# Substitutions in a minibinder against a DUF1643 protein

The target is a DUF1643 domain-containing protein from Bacillota.

Target sequence: MNDKVTKCKFLYPKGQEPDFCNPLIYEPYRFAIGKKGKNMLFTVCMNPSAASDDISDKTVNRVINASIQLGYDGWIVLNTYPERATNSANMDEYNKCLAEKNLAVIREYIIENEIKEVWGAWGNLSRKALKEGRNSILALFKELDVKVFHFAEPTKNGEPRHPTPRGKQLETTSENKRYYEF

Starting binder sequence: MSREDVELVRRFLEEQSEDEELTPRARRRARFHARVIRLVLEPGPGENEELRQLVASSTPEELVAKLFRPNPEDMRILTERFRRYEAEEARR

The two are predicted to dock like this:
Amino acid sequence: MNDKVTKCKFLYPKGQEPDFCNPLIYEPYRFAIGKKGKNMLFTVCMNPSAASDDISDKTVNRVINASIQLGYDGWIVLNTYPERATNSANMDEYNKCLAEKNLAVIREYIIENEIKEVWGAWGNLSRKALKEGRNSILALFKELDVKVFHFAEPTKNGEPRHPTPRGKQLETTSENKRYYEF
Amino acid sequence: MSREDVELVRRFLEEQSEDEELTPRARRRARFHARVIRLVLEPGPGENEELRQLVASSTPEELVAKLFRPNPEDMRILTERFRRYEAEEARR
Repeated sequence: MNDKVTKCKFLYPKGQEPDFCNPLIYEPYRFAIGKKGKNMLFTVCMNPSAASDDISDKTVNRVINASIQLGYDGWIVLNTYPERATNSANMDEYNKCLAEKNLAVIREYIIENEIKEVWGAWGNLSRKALKEGRNSILALFKELDVKVFHFAEPTKNGEPRHPTPRGKQLETTSENKRYYEF
Repeated sequence: MSREDVELVRRFLEEQSEDEELTPRARRRARFHARVIRLVLEPGPGENEELRQLVASSTPEELVAKLFRPNPEDMRILTERFRRYEAEEARR
């Protein structure tokens, strides 16, 4: 494994280990990772980082903690664009096939689990691929009558806050829950 | 792969997940994959289409190697261990 990935050593909380990851075979992209439950917290983040079948990352563990705090019994992390990147320069080229697959995977999970609302958590988006992914996902959610919620005030740019903000942690309580208009 | 082959791989992975001679990473990955395979073997909706496709298009040894990508040492070690495990099973 690349040294950059291994320096971020996060273990999954005990009892919260994922039981699915798409793709199952490791690739430089990830469409979904999660733990199944009757009532799953669905989250759309910016793009995947290190989290895999083996090790977590800060973002995924914060989603897990939010799922516990809010009384869900499962969790799934989805993304606006599926390319794993710690350096956004690797997203300069938009891969339409990858983006279409990402959207198809999200649609499939939403329909199969009869999801009516999703935690939008992508933060400010600096790259075209991320923005186009967000736009496509929001269009999908409108088509499927899926609401988006987030916590606290949006960013200055009007985006829902990412689970790993700079500074103090995002309070993922019912009192802080707000719906995102799109 | 047959259902018996898939179960052989699942049992192998469960045993690897507890083997202290393996690194913690390899043990955690073995545990994850054993759990995923068990879920696919259970009756129900088609929840992991990729795993079903992998099972359909792989030999047991090939599946083990793919499940430990991209770490080449884990791939080598687990594939070698599986060959031994498979040979031992055939003698029973």

All structures and binding outcomes described here are computed predictions, not measurements.

1. The binder substitution F32Y ranks worse than the starting design, which remains the reference. It adds a hydroxyl to an aromatic ring in helix 2. Neither design can be placed reliably on the target, so there are no contacts to explain the difference.

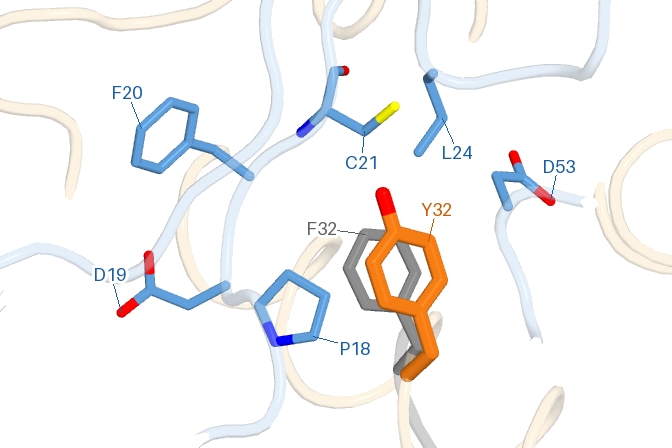
F32Y, with the old side chain in gray, the new one in orange, and target residues including Phe20, Leu24 and Asp53 in blue. These views use one predicted model apiece and draw its polar contacts as dashes; a bond that most other predictions lack is treated as absent in the text.

2. Together, F32W and K66W give a poorer predicted binder, and neither is kept. They put bulky tryptophans in helices 2 and 4. The binder's placement stays uncertain, and the two effects cannot be separated.

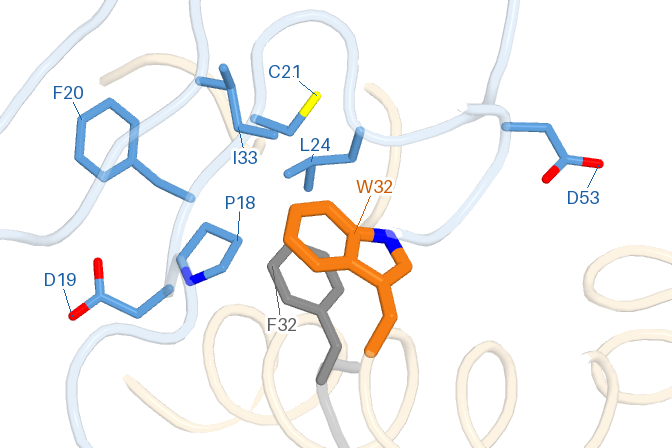
F32W with target Pro18, Phe20, Leu24, Ile33 and Asp53.

3. E47F is predicted to be helpful and becomes the reference. The binder now adopts a well-defined position, with its loop residue Phe47 against target Phe20, Lys36, Met40 and Tyr109. This largely hydrophobic patch probably suits an aromatic ring better than a glutamate, whose charge is costly to remove from water.

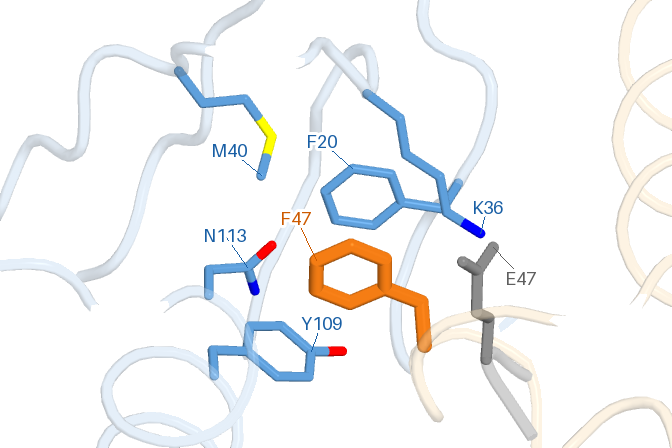
E47F among target Phe20, Lys36, Met40, Tyr109 and Asn113.

4. The mutant with R25H and F47S is far inferior by the score and is dropped. In the reference, binder Arg25 only grazes target Asp54, while Phe47 occupies the hydrophobic patch. The mutant has no dependable placement. Losing the ring to a small, polar serine is the likelier cause, though R25H may contribute.

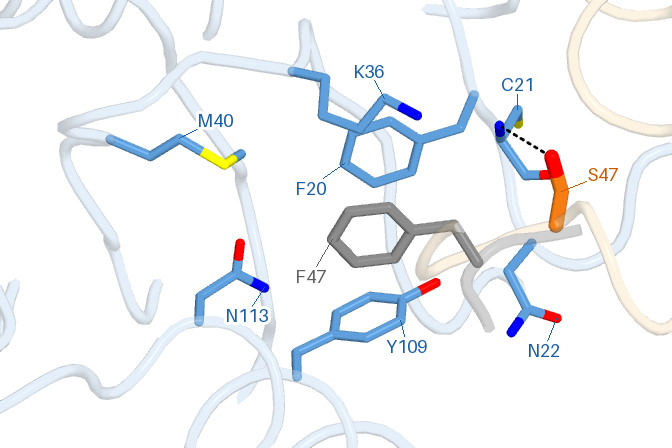
F47S with target residues including Phe20, Met40 and Tyr109.

5. Combining R28I with K66E has a negative predicted effect, so the reference stands. Binder Arg28, in helix 2, forms a salt bridge with target Asp54 and a hydrogen bond to its backbone, while binder Lys66 brushes target Ile25. Isoleucine can make neither polar interaction, which may be why the mutant's position becomes uncertain, but the charge reversal at 66 could also matter.

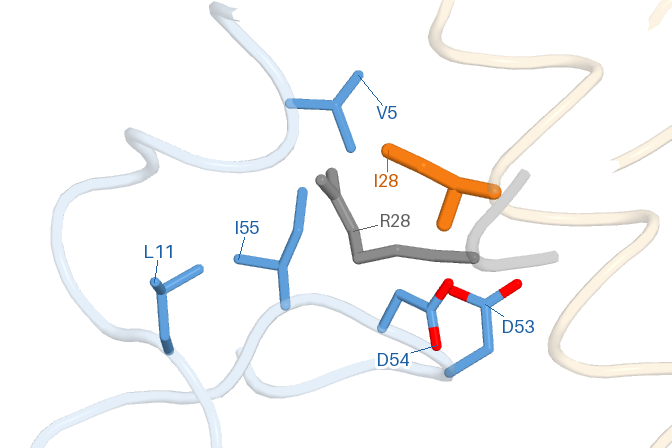
R28I near target Leu11, Asp53, Asp54 and Ile55.

6. With V36A and P70G, the design ranks far better, and both are carried forward. Binder Val36, in helix 2, rests on target Leu24, whereas Ala36 just reaches target Asp19. The light contact of loop position 70 moves from target Tyr26 to Ile25. The gains lie elsewhere: binder Arg25 forms a salt bridge with target Asp54, and binder Arg35 and Phe47 meet target Glu17 and Phe42, respectively. A smaller side chain, a freer loop or both may let the binder settle more closely.

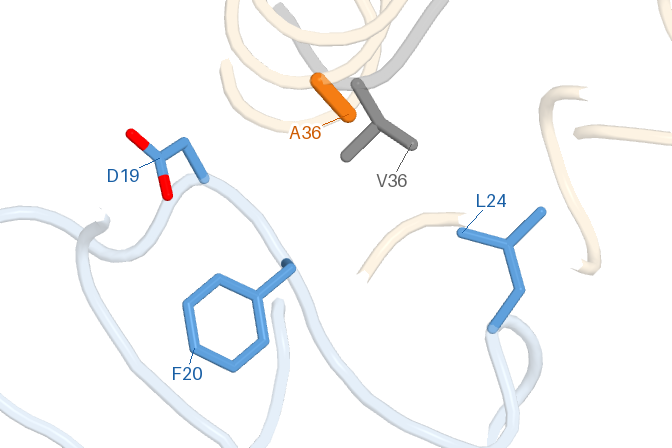
V36A beside target Asp19, Phe20 and Leu24.

7. R35D plus L51R is predicted to be very harmful and is discarded. In the reference, Arg35 of helix 2 lies along target Glu17 and Asp19 and hydrogen-bonds to the backbone of target Pro18. Binder Leu51, in helix 3, contacts target Leu24. The mutant cannot be positioned reliably, plausibly because it puts an acid beside acids and a charge beside a leucine.

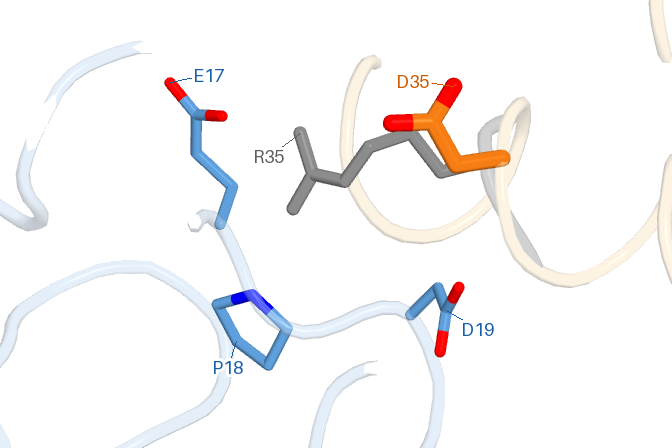
R35D with target Glu17, Pro18 and Asp19.

8. F47W makes a much poorer predicted binder, so Phe47 stays. Tryptophan holds on to much of the patch, and new hydrogen bonds join its backbone to target Tyr109 and binder Asn48 to the backbone of target Asp19. However, it loses target Phe42 and Ile76, suggesting that the larger ring cannot sit as deeply.

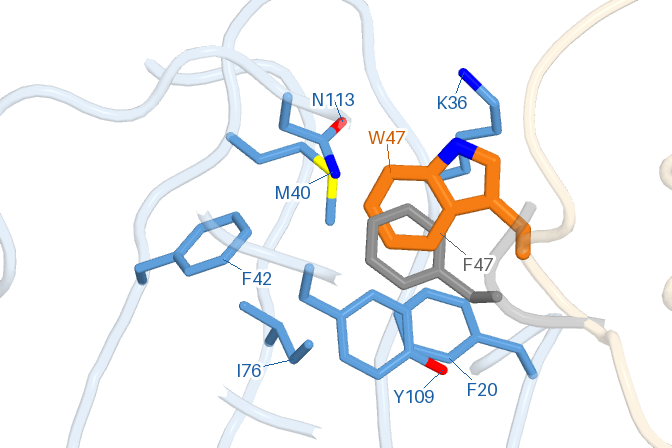
F47W among target Phe20, Met40, Phe42, Ile76 and Tyr109.

9. R35E ranks far worse and is not kept. Glutamate retains only a faint contact with target Asp19, giving up target Glu17 and the hydrogen bond to Pro18. Binder Phe47 also loses target Asn113. This single substitution suggests that the acidic stretch favors arginine's positive charge and its ability to donate hydrogen bonds.

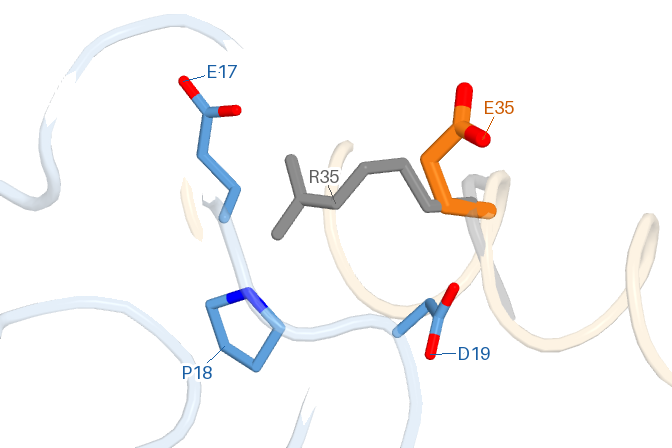
R35E beside target Glu17, Pro18 and Asp19.

10. The predicted effect of E50M with L51Y is strongly negative, and the reference is unchanged. Binder Glu50, in helix 3, touches target Leu24 and hydrogen-bonds to its backbone, while Met50 lacks that bond and lies against target Asn22 and Pro23. Binder Tyr51 keeps leucine's contact with target Leu24, but binder His33 loses its own. The missing bond or crowding by tyrosine could be responsible.

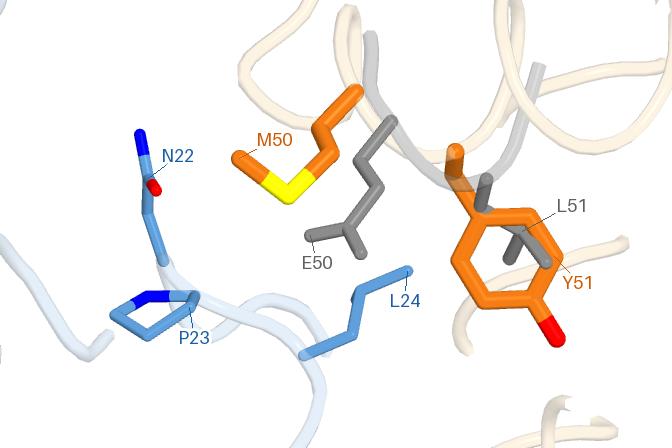
E50M and L51Y with target Asn22, Pro23 and Leu24.

11. By the score, N48A is far inferior, and it is set aside. The binder's loop residue Asn48 lightly touches target Asp19 and Phe20, while alanine makes no lasting contact. The backbone of binder Gly46 gains a hydrogen bond to target Glu112, but binder Arg25 loses its salt bridge to target Asp54. Asparagine's own contacts hardly explain so large a drop; it may help shape the loop.

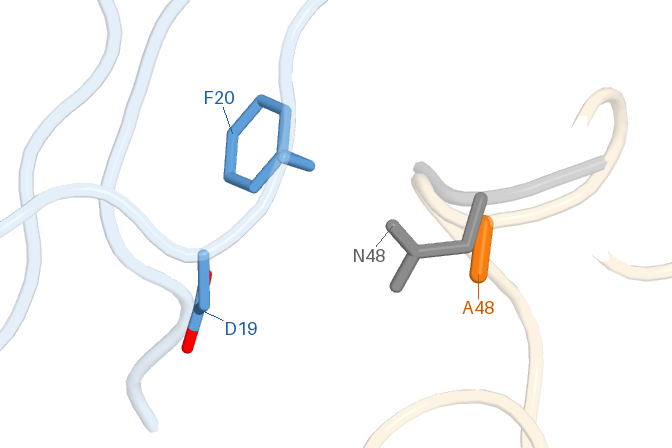
N48A near target Asp19 and Phe20.

12. The R25P and F32I mutant is a far poorer predicted binder and is dropped. In the reference, Arg25 pairs with target Asp54, and binder Phe32 nestles among target Pro18, Asp19, Phe20, Cys21, Leu24 and Asp53. The mutant's placement is uncertain. Proline removes the charge and may disturb helix 2, while branched isoleucine probably cannot replace a broad, flat ring.

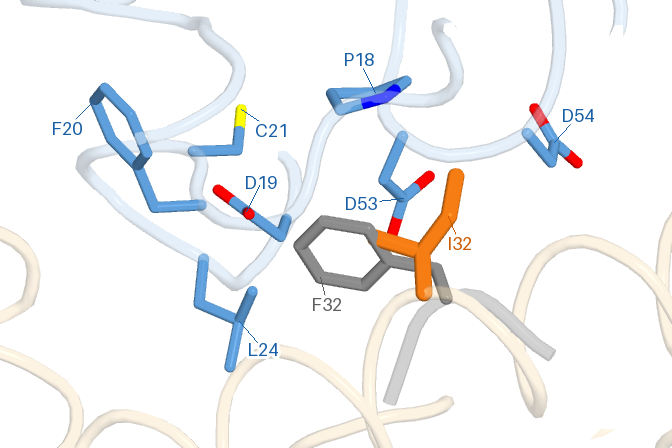
F32I with target residues including Pro18, Phe20, Leu24 and Asp53.

13. R31G with P43G is superior by the score, making this mutant the reference. Binder position 31, in helix 2, has no persistent target contact before or after. In the loop, Pro43 has none either, and Gly43 only skims target Lys36. The contacts do not explain the gain, although added backbone freedom is one possibility.

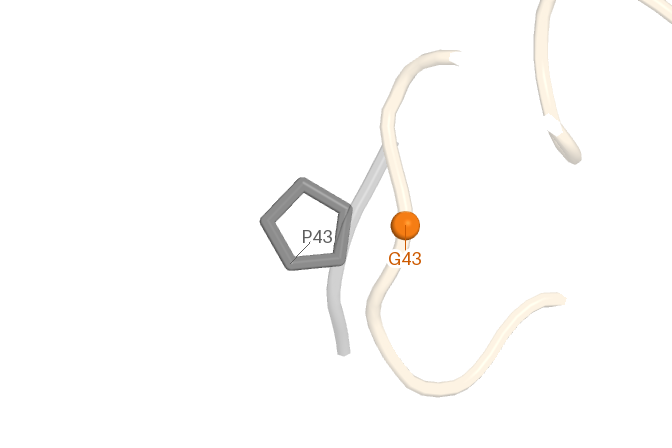
P43G, with no target residue close enough to be drawn.

14. L39Q is predicted to be harmless, ranking about the same, and is not adopted. Binder Leu39, in helix 2, leans on target Asp19 and Lys36. Glutamine keeps the lysine contact and hydrogen-bonds to the aspartate's side chain and backbone, while binder Gly43 and Asn48 also gain hydrogen bonds. These bonds may merely repay the cost of taking polar groups out of water.

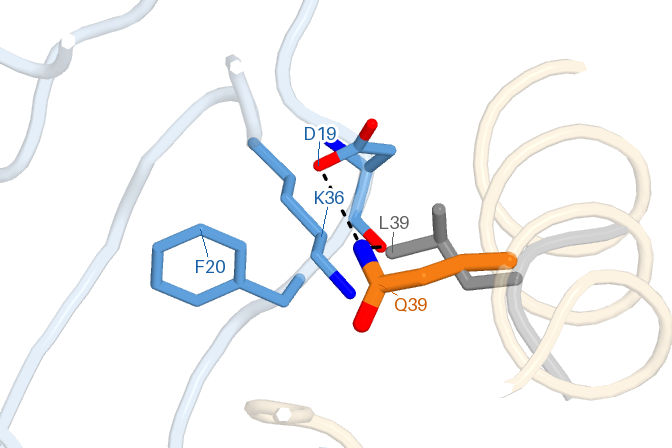
L39Q beside target Asp19, Phe20 and Lys36.

15. Pairing F32R with G46Q ranks far worse, so neither is kept. Binder Arg32 forms a salt bridge with target Asp53 and a hydrogen bond to the backbone of target Leu24, but abandons the ring's contacts with target Asp19, Phe20 and Cys21. Loop position 46 shifts its marginal contacts from target Phe20 and Lys36 to Tyr109 and Glu112, and binder Phe47 loses target Phe42. New polar bonds, here and elsewhere, apparently cannot offset the lost packing.

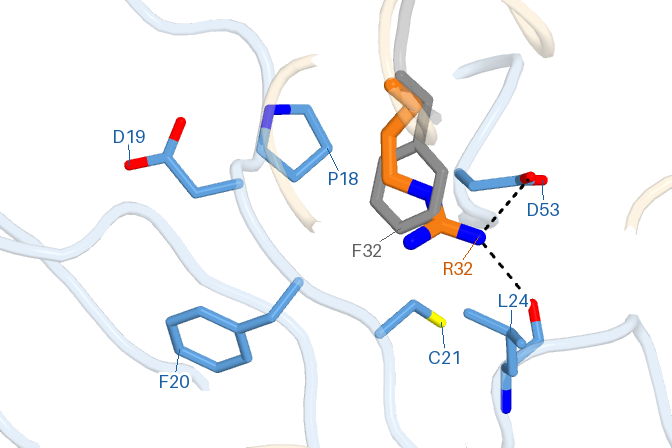
F32R among target Pro18, Phe20, Cys21, Leu24 and Asp53.

16. H33Y and R35V together are predicted to be very harmful, and the reference holds. Binder Tyr33 touches target Leu24 as histidine does. Binder Val35 keeps target Asp19 but loses Glu17 and the bond to Pro18, while binder Leu39 and Pro45 lose their interactions with target Lys36. Removing Arg35 is again a plausible cause, though tyrosine may share the blame.

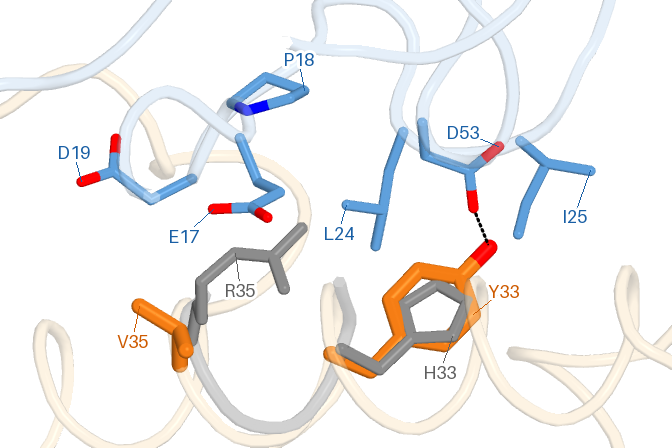
H33Y and R35V with target residues including Glu17, Pro18, Asp19 and Leu24.

17. R25L with F32Y has a strongly negative predicted effect and is rejected. Binder Leu25 still touches target Asp54 but cannot form arginine's salt bridge. Binder Tyr32 keeps phenylalanine's neighbors and adds a hydrogen bond to the backbone of target Cys21, yet binder Arg28 and Arg29 lose packing against target Leu11 and Asp53, respectively. Both substitutions may contribute, since F32Y alone also ranks worse in the starting design.

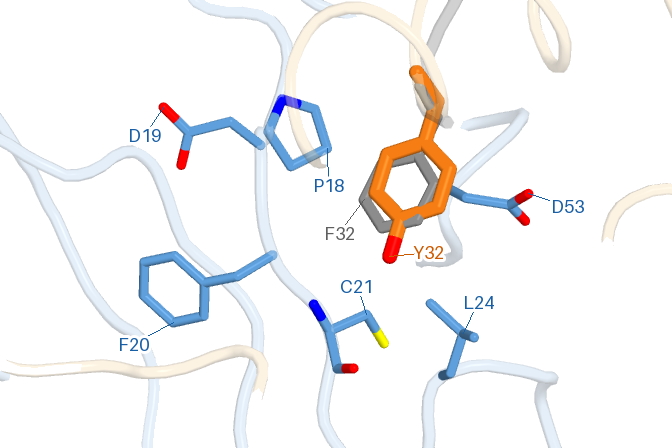
F32Y among target Pro18, Asp19, Phe20, Cys21, Leu24 and Asp53.

18. The G70S and N71S mutant ranks about level with the reference, which is retained. Glycine and serine at binder position 70 both graze target Ile25, and neither residue at 71 keeps hold of the target. These peripheral loop positions seem to tolerate a small polar side chain.

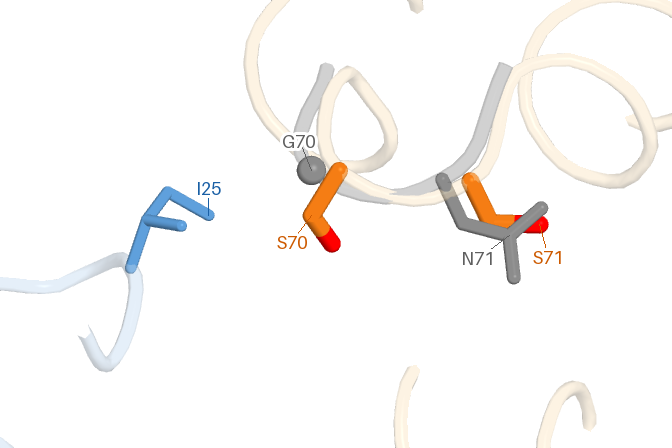
G70S and N71S near target Ile25.

The best design overall is mutant 13, which carries R31G, V36A, P43G, E47F and P70G. It ranks far better than the start and has a confidently predicted interface.

Final binder sequence: MSREDVELVRRFLEEQSEDEELTPRARRRAGFHARAIRLVLEGGPGFNEELRQLVASSTPEELVAKLFRGNPEDMRILTERFRRYEAEEARR

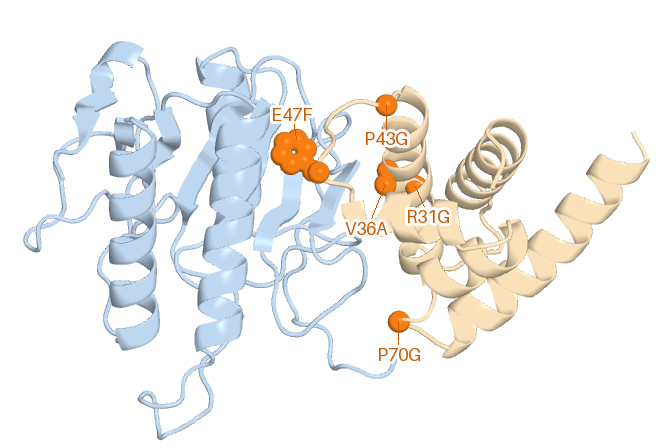
The final complex, with the target in pale blue, the binder in pale orange, and side chains that differ from the start as orange spheres.

For this target, the predictions favor a binder anchored by phenylalanines. Phe47 fits the patch around target Phe20, Met40, Phe42, Ile76 and Tyr109, while binder Phe32 lies among target Pro18, Phe20, Cys21 and Leu24. Every alternative tried at either position ranks worse, although several come paired with another substitution.

Around these anchors, the predictions favor helix 2 arginines facing the target's acids: binder Arg25 and Arg28 at Asp54, Arg29 at Asp53, Arg35 at Glu17 and Asp19, and Arg38 at Asp19. Of these, only Arg35 is tested alone. They also favor keeping binder His33, Glu50 and Leu51 around target Leu24, and Asn48 in the binder's loop. Small residues at binder positions 36 and 70, and at 31 and 43, are favored as pairs, while positions 39, 70 and 71 tolerate the polar replacements tried.

The changes to avoid, by these predictions, are enlarging or removing the anchor rings, placing an acid at position 35, and trading close hydrophobic packing for extra hydrogen bonds.